Editing a minibinder against a bacterial DUF433 protein

A loop arginine, with a long greasy stem and a positively charged tip, stands out at this site on a bacterial DUF433 domain-containing protein. Its partner here is a helical minibinder of 74 residues. Structures and effects on binding alike are computed judgments from modelling the interface, not measurements.

Target sequence: MEEMKTNRDDYGPAVATQYAYIAQADGVRGGHAIIAGTRIGVHDVIGLLQNGETVDSVVTQSFPNLTRAQVYECLAYYEDHRGEIDVLVARQMSRETV

Starting binder: QEFEKRFKKVQEEIKQAFQQFAQEGEPDPEVQRQILQRLSQVESSKDLDEFLDYLIGGSAKGARIYNKIAAQLQ

A model of the two together, with the target as the first chain:
């Protein structure tokens, strides 16, 4: 394993993301983008924010094991992947109308 | 066995979370019943993972329960 020197030129495997905290894993959330090390999808975080929660409430109430940096990276991911995330959020909200 | 240890911890955290919701004056019997019904279908580690995913995406109360479980499984 190479020393971790915060190298901006991380040329890891083609499936590695360019995000510090966001990954995809087989068998986790259908392979959708998640916060690495958790089962929490980017779309879960985006859905909460769109439903009126704040970054503060996400990291203090809903998912207190997440950092603000992880939540902000979900927002950054969302800006680059709106179509993907919007579909996932819509699917999830249609199942949550209980 | 690993599944049974995980499952028991999940059951304990759900029970504690429901007690806490009642203590906060926010019991939601319909949501709690739905969670318990879904939990009763869990028979394997795969089922348990799917149950955790259901909690994450199901509601704010579900997300809180998931967080308590995740803290105990880590």

That arginine is the target's R39. Binder helix 3 lays D49, L52 and I56 against it, while D53 forms salt bridges with both R39 and the target's R29. I56 also reaches target D44 and F63. On binder helix 4, A63 meets target F63, and Y66 touches R39 and I40 and hydrogen-bonds to the R39 backbone. Every edit is to the binder, and each design is compared with the parent, the best design so far.

When Q34F+G58Y+R64Q is introduced, the predicted complex is about as tight as before. Position 34, in helix 2, stays off the target, loop position 58 still grazes target E96, and Q64 in helix 4 only brushes Q61 and S62. D49, L52 and Y66 each lose an interaction with R39, at no apparent net cost. The parent stays.

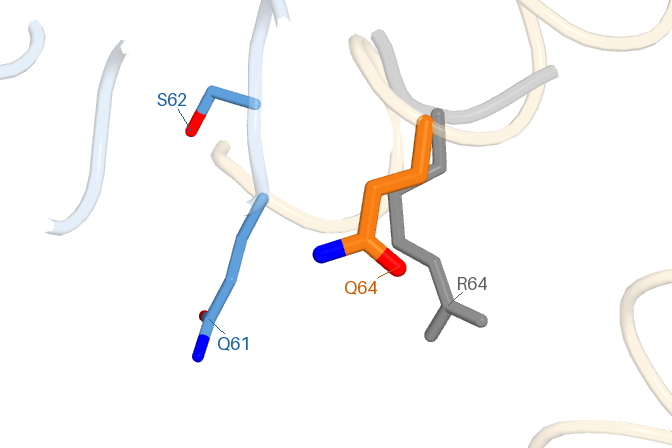
R64Q near target Q61 and S62, with the old side chain gray, the new one orange and target residues blue. These views use one predicted model apiece and draw its polar contacts as dashes; the discussion ignores those that don't recur across predictions.

Between the parent and D53N+G57F, the better predicted binder is the parent. The variant has no reliable placement on the target. Asparagine removes the charge that pairs with R29 and R39, and phenylalanine adds a ring where helix 3 skims target D44, Q92 and E96. Either could be responsible.

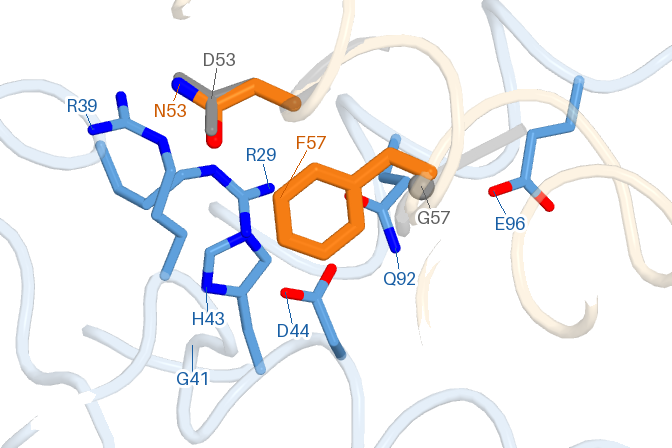
D53N+G57F overlaid on the parent's pose, near target R29, R39, D44, Q92 and E96.

D49E+L52K+G57Y probably leaves the binder holding the target less tightly. Its position becomes uncertain, so new contacts cannot be read. Lysine may bring an unwelcome positive charge beside R39, and tyrosine may crowd position 57, but neither is separated from the longer acid at 49.

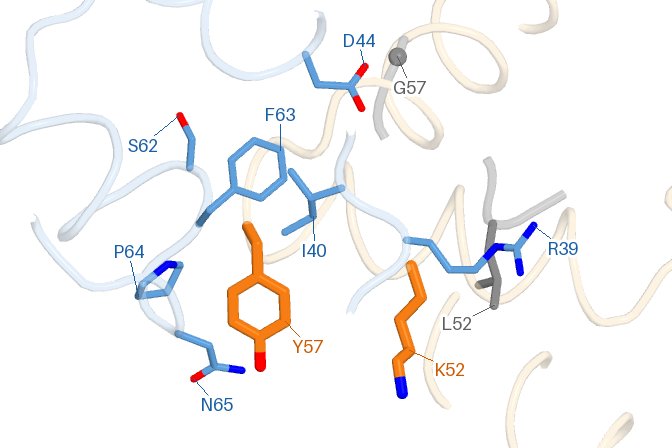
G57Y and L52K overlaid on the parent's pose, with target R39, I40, D44 and F63.

G57H may make the binder less potent than the parent, by prediction. This edit alone unsettles the modelled complex. Glycine has no side chain, and every design with a ring here fares worse, suggesting little room where the helix passes target D44, Q92 and E96.

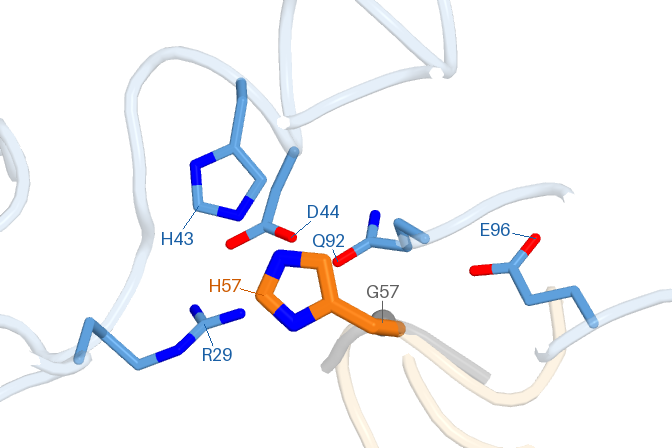
G57H overlaid on the parent's pose, among target H43, D44, Q92 and E96.

With D53N alone, the computed complex is weaker. No dependable binding arrangement remains. Asparagine is nearly the shape of aspartate but cannot form salt bridges, so the negative charge between target R29 and R39 is probably what matters.

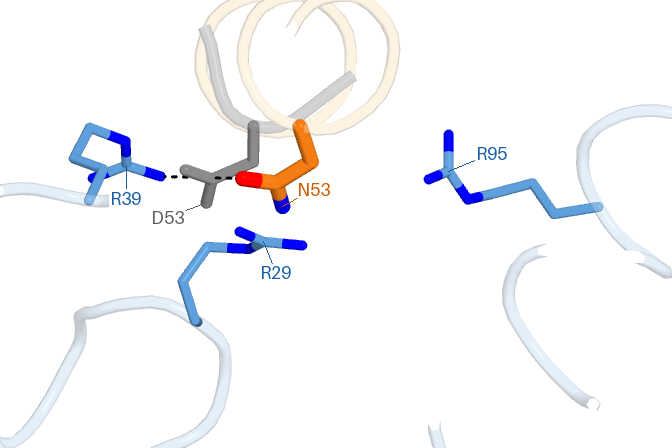
D53N beside target R29, R39 and R95.

Of the parent and Q34L+L52F+A63Y, neither is clearly the better predicted binder. Position 34 remains away from the target. Y63 adds target S62 to its contact with F63, but F52 only skims R39, and Y66 loses I40 and its hydrogen bond. Gains and losses may cancel, and the parent stays.

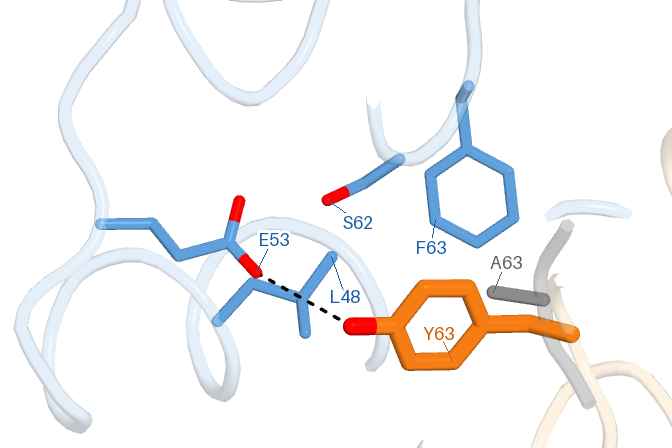
A63Y among target L48, E53, S62 and F63.

A63I is expected to leave the binder gripping the target far more tightly. Alanine reaches only target F63, whereas isoleucine also rests against S62, and binder Y66 now joins it on F63. The loss of the L52 contact with R39 and of the Y66 hydrogen bond is evidently affordable. A branched hydrocarbon seems to fill this spot better than a methyl group, perhaps without the awkward bulk of tyrosine. This design becomes the parent.

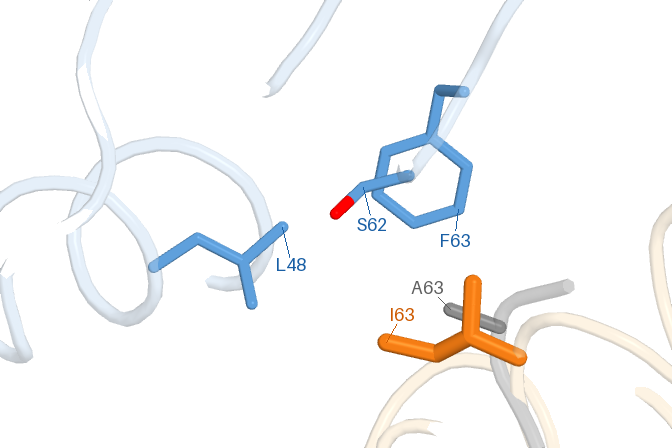
A63I beside target L48, S62 and F63.

Q20E appears to leave predicted potency about equal to the parent's. This helix 1 position makes no lasting target contact either way. Elsewhere, D53 trades its salt bridge with R29 for a hydrogen bond to that residue's backbone, and Y66 leaves F63. The edit is not kept.

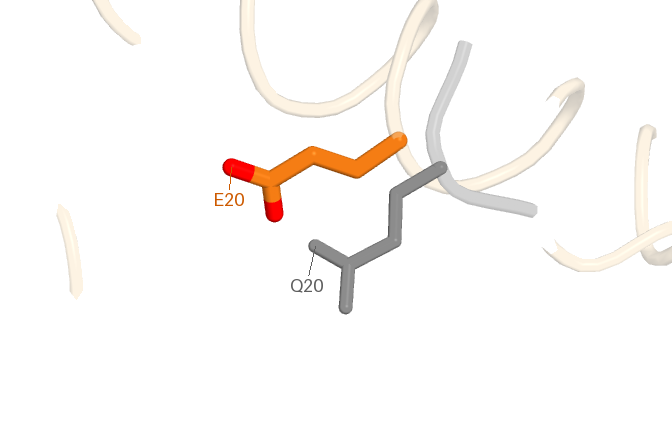
Q20E, with no target residue near enough to draw.

When I56N+G58Q is introduced, the modelled complex is much weaker. The binder no longer settles convincingly on the target. I56 lies against target R39, D44 and F63, where a polar amide would replace greasy surface poorly, though losing the flexible loop glycine could also contribute.

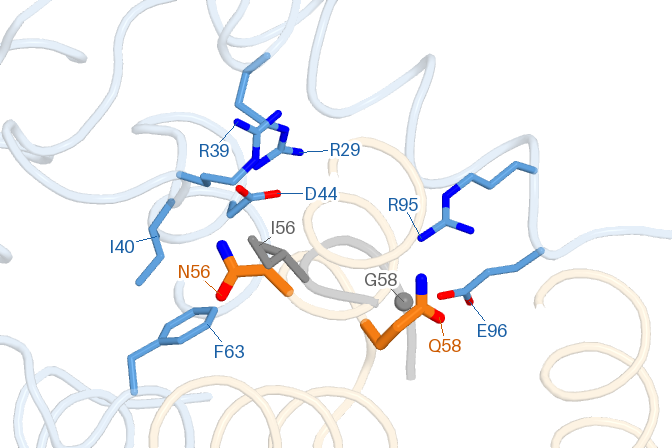
I56N+G58Q overlaid on the parent's pose, near target R39, I40, D44, F63 and E96.

Set against Y66E+N67L, the parent is the better predicted binder. The variant sits differently on the target. Y66 covers target I40 and F63, while E66 holds no lasting contact. L67 leans on S62 and F63 but gives up the hydrogen bond from N67 to the S62 backbone. The new nonpolar contact apparently cannot repay these losses.

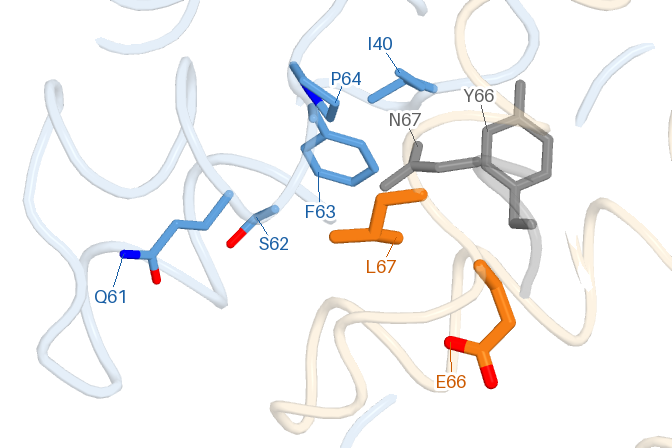
Y66E+N67L near target I40, S62, F63 and P64.

D49Q+G58D is likely to leave the binder attached much less tightly. The model finds no trustworthy placement. One edit removes an acid beside target R39 and the other puts an acid near target E96. Both are plausibly unfavorable, and their effects cannot be separated.

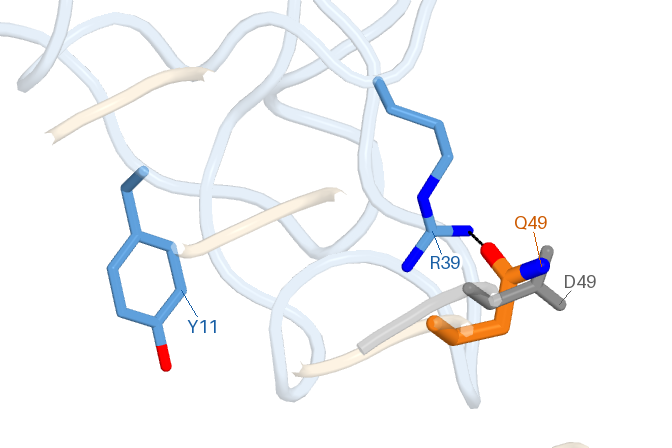
D49Q beside target Y11 and R39.

D53E+I63M may make the binder far less potent, as modelled. The bound arrangement again becomes uncertain. Glutamate keeps the charge facing target R29 and R39 but extends it, while methionine replaces a compact branch against S62 and F63 with a flexible chain. Keeping the chemical class at both positions is not enough, so shape probably matters at one or both.

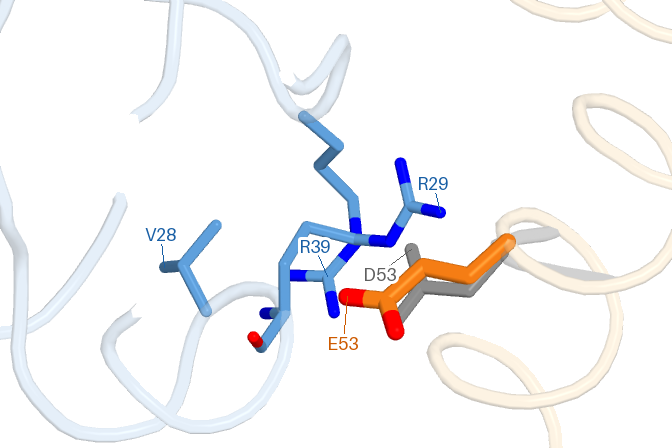
D53E overlaid on the parent's pose, near target V28, R29 and R39.

With D49E+I56T+Y66Q, the predicted complex is far weaker. No clear docking geometry survives. Besides lengthening the acid next to R39, this design puts smaller, more polar groups at two positions touching target F63. Lost nonpolar cover is a reasonable guess at the cause.

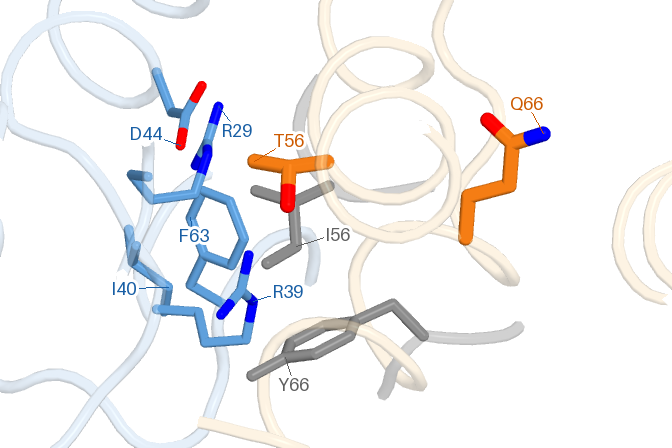
I56T and Y66Q among target R39, I40, D44 and F63.

Of the parent and P27L+L52I, the better predicted binder is the variant. Loop position 27 stays clear of the target, while I52 lightly touches R39, which the parent's L52 no longer reaches. The binder also shifts on the target. So faint a contact hardly explains the gain, and both edits pass into the new parent.

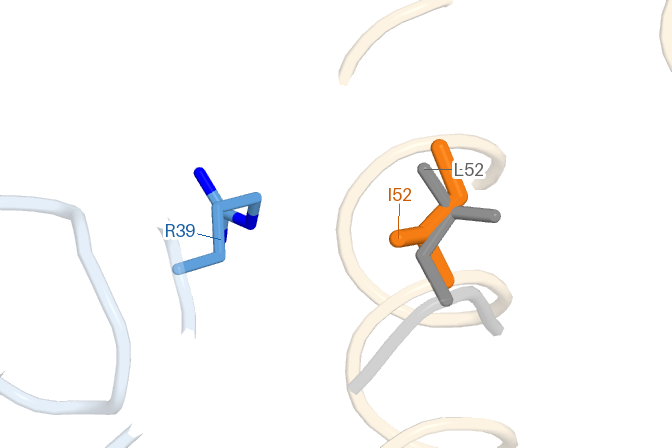
L52I beside target R39.

I56V+N67S probably leaves the binder bound far less tightly. Its placement cannot be trusted. In the parent, I56 spans target R39, I40, D44 and F63, and N67 touches P64 while hydrogen-bonding to the S62 backbone. Each replacement is shorter, so either may fall short of its partners.

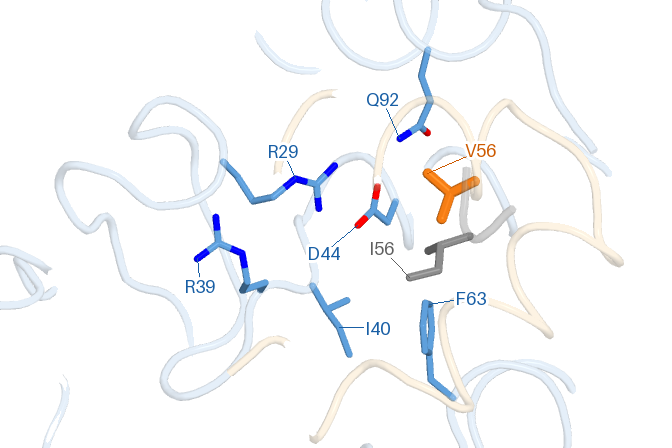
I56V among target R39, I40, D44 and F63.

F7L+K9I+A70N may render the binder more potent than the parent, on prediction. Positions 7 and 9, in helix 1, have no lasting target contact before or after. N70 in helix 4 newly grazes target N65, a polar neighbor suited to an amide, but the contacts do not establish which edit helps. All three are carried forward.

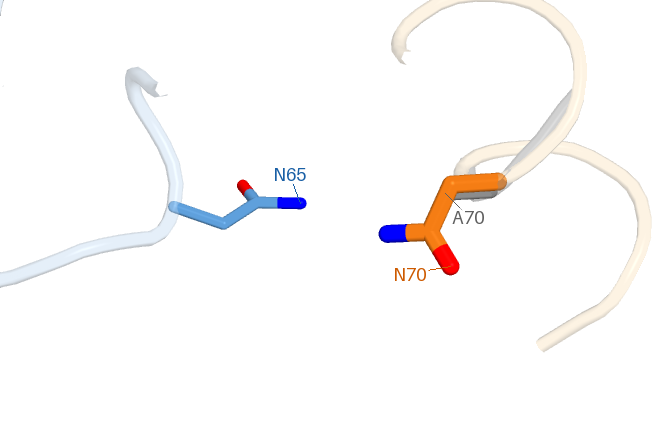
A70N beside target N65.

When D49N+G58A+S59T is introduced, the computed complex is weaker. N49 still rests on target R39, but without a negative charge. A58 and T59 lose the loop's light touch on E96, and Y66 loses I40. Several small losses may add up.

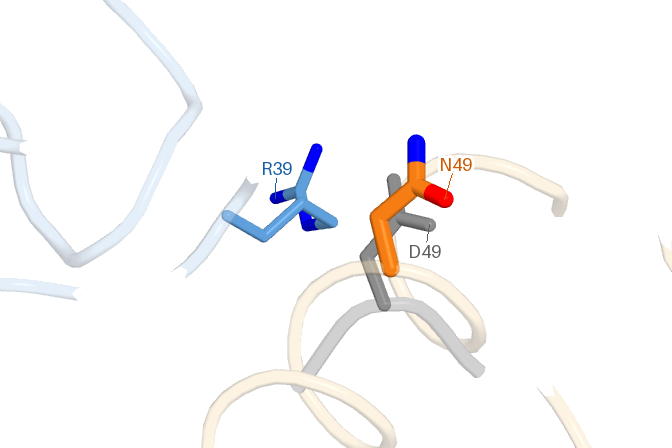
D49N beside target R39.

Between the parent and K5R+I14T, the variant is the better predicted binder. Both positions lie in helix 1 and make no lasting target contact in either form, so the contacts do not explain the gain. Both edits are kept.

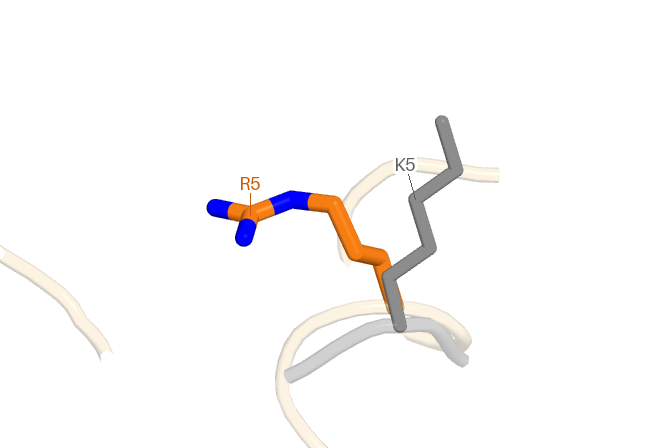
K5R, with no target residue close enough to show.

That design is the best overall. It carries K5R+F7L+K9I+I14T+P27L+L52I+A63I+A70N, with a confidently modelled interface and far better predicted binding than the start.

Final binder: QEFERRLKIVQEETKQAFQQFAQEGELDPEVQRQILQRLSQVESSKDLDEFIDYLIGGSAKGIRIYNKINAQLQ

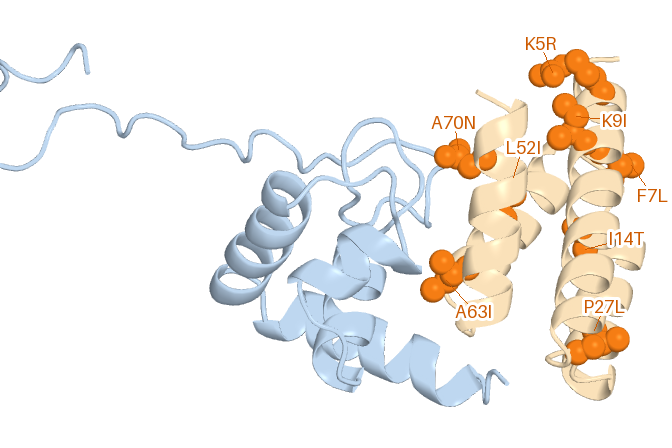
The final complex, with the target pale blue, the binder pale orange and side chains that differ from the start as orange spheres.

For this target, the predictions favor a nonpolar cluster around its F63, flanked by polar anchors. Binder I63, the clearest single gain, lies against target L48, S62 and F63 in the final design. I56 spans R39, I40, D44 and F63, and the ring of Y66 covers I40 and F63. On one flank, D53 supplies a short acid to R29 and R39, with D49 alongside R39. On the other, N67 hydrogen-bonds to the S62 backbone. Binder V31 and S59 also meet target V98, through side-chain packing and a backbone hydrogen bond respectively, though neither is tested alone.

The predictions argue most directly against neutralizing D53 or putting a ring in place of G57. Less certainly, because those edits come in combinations, they argue against replacing D49 or N67 and against smaller or more polar side chains at 56 and 66.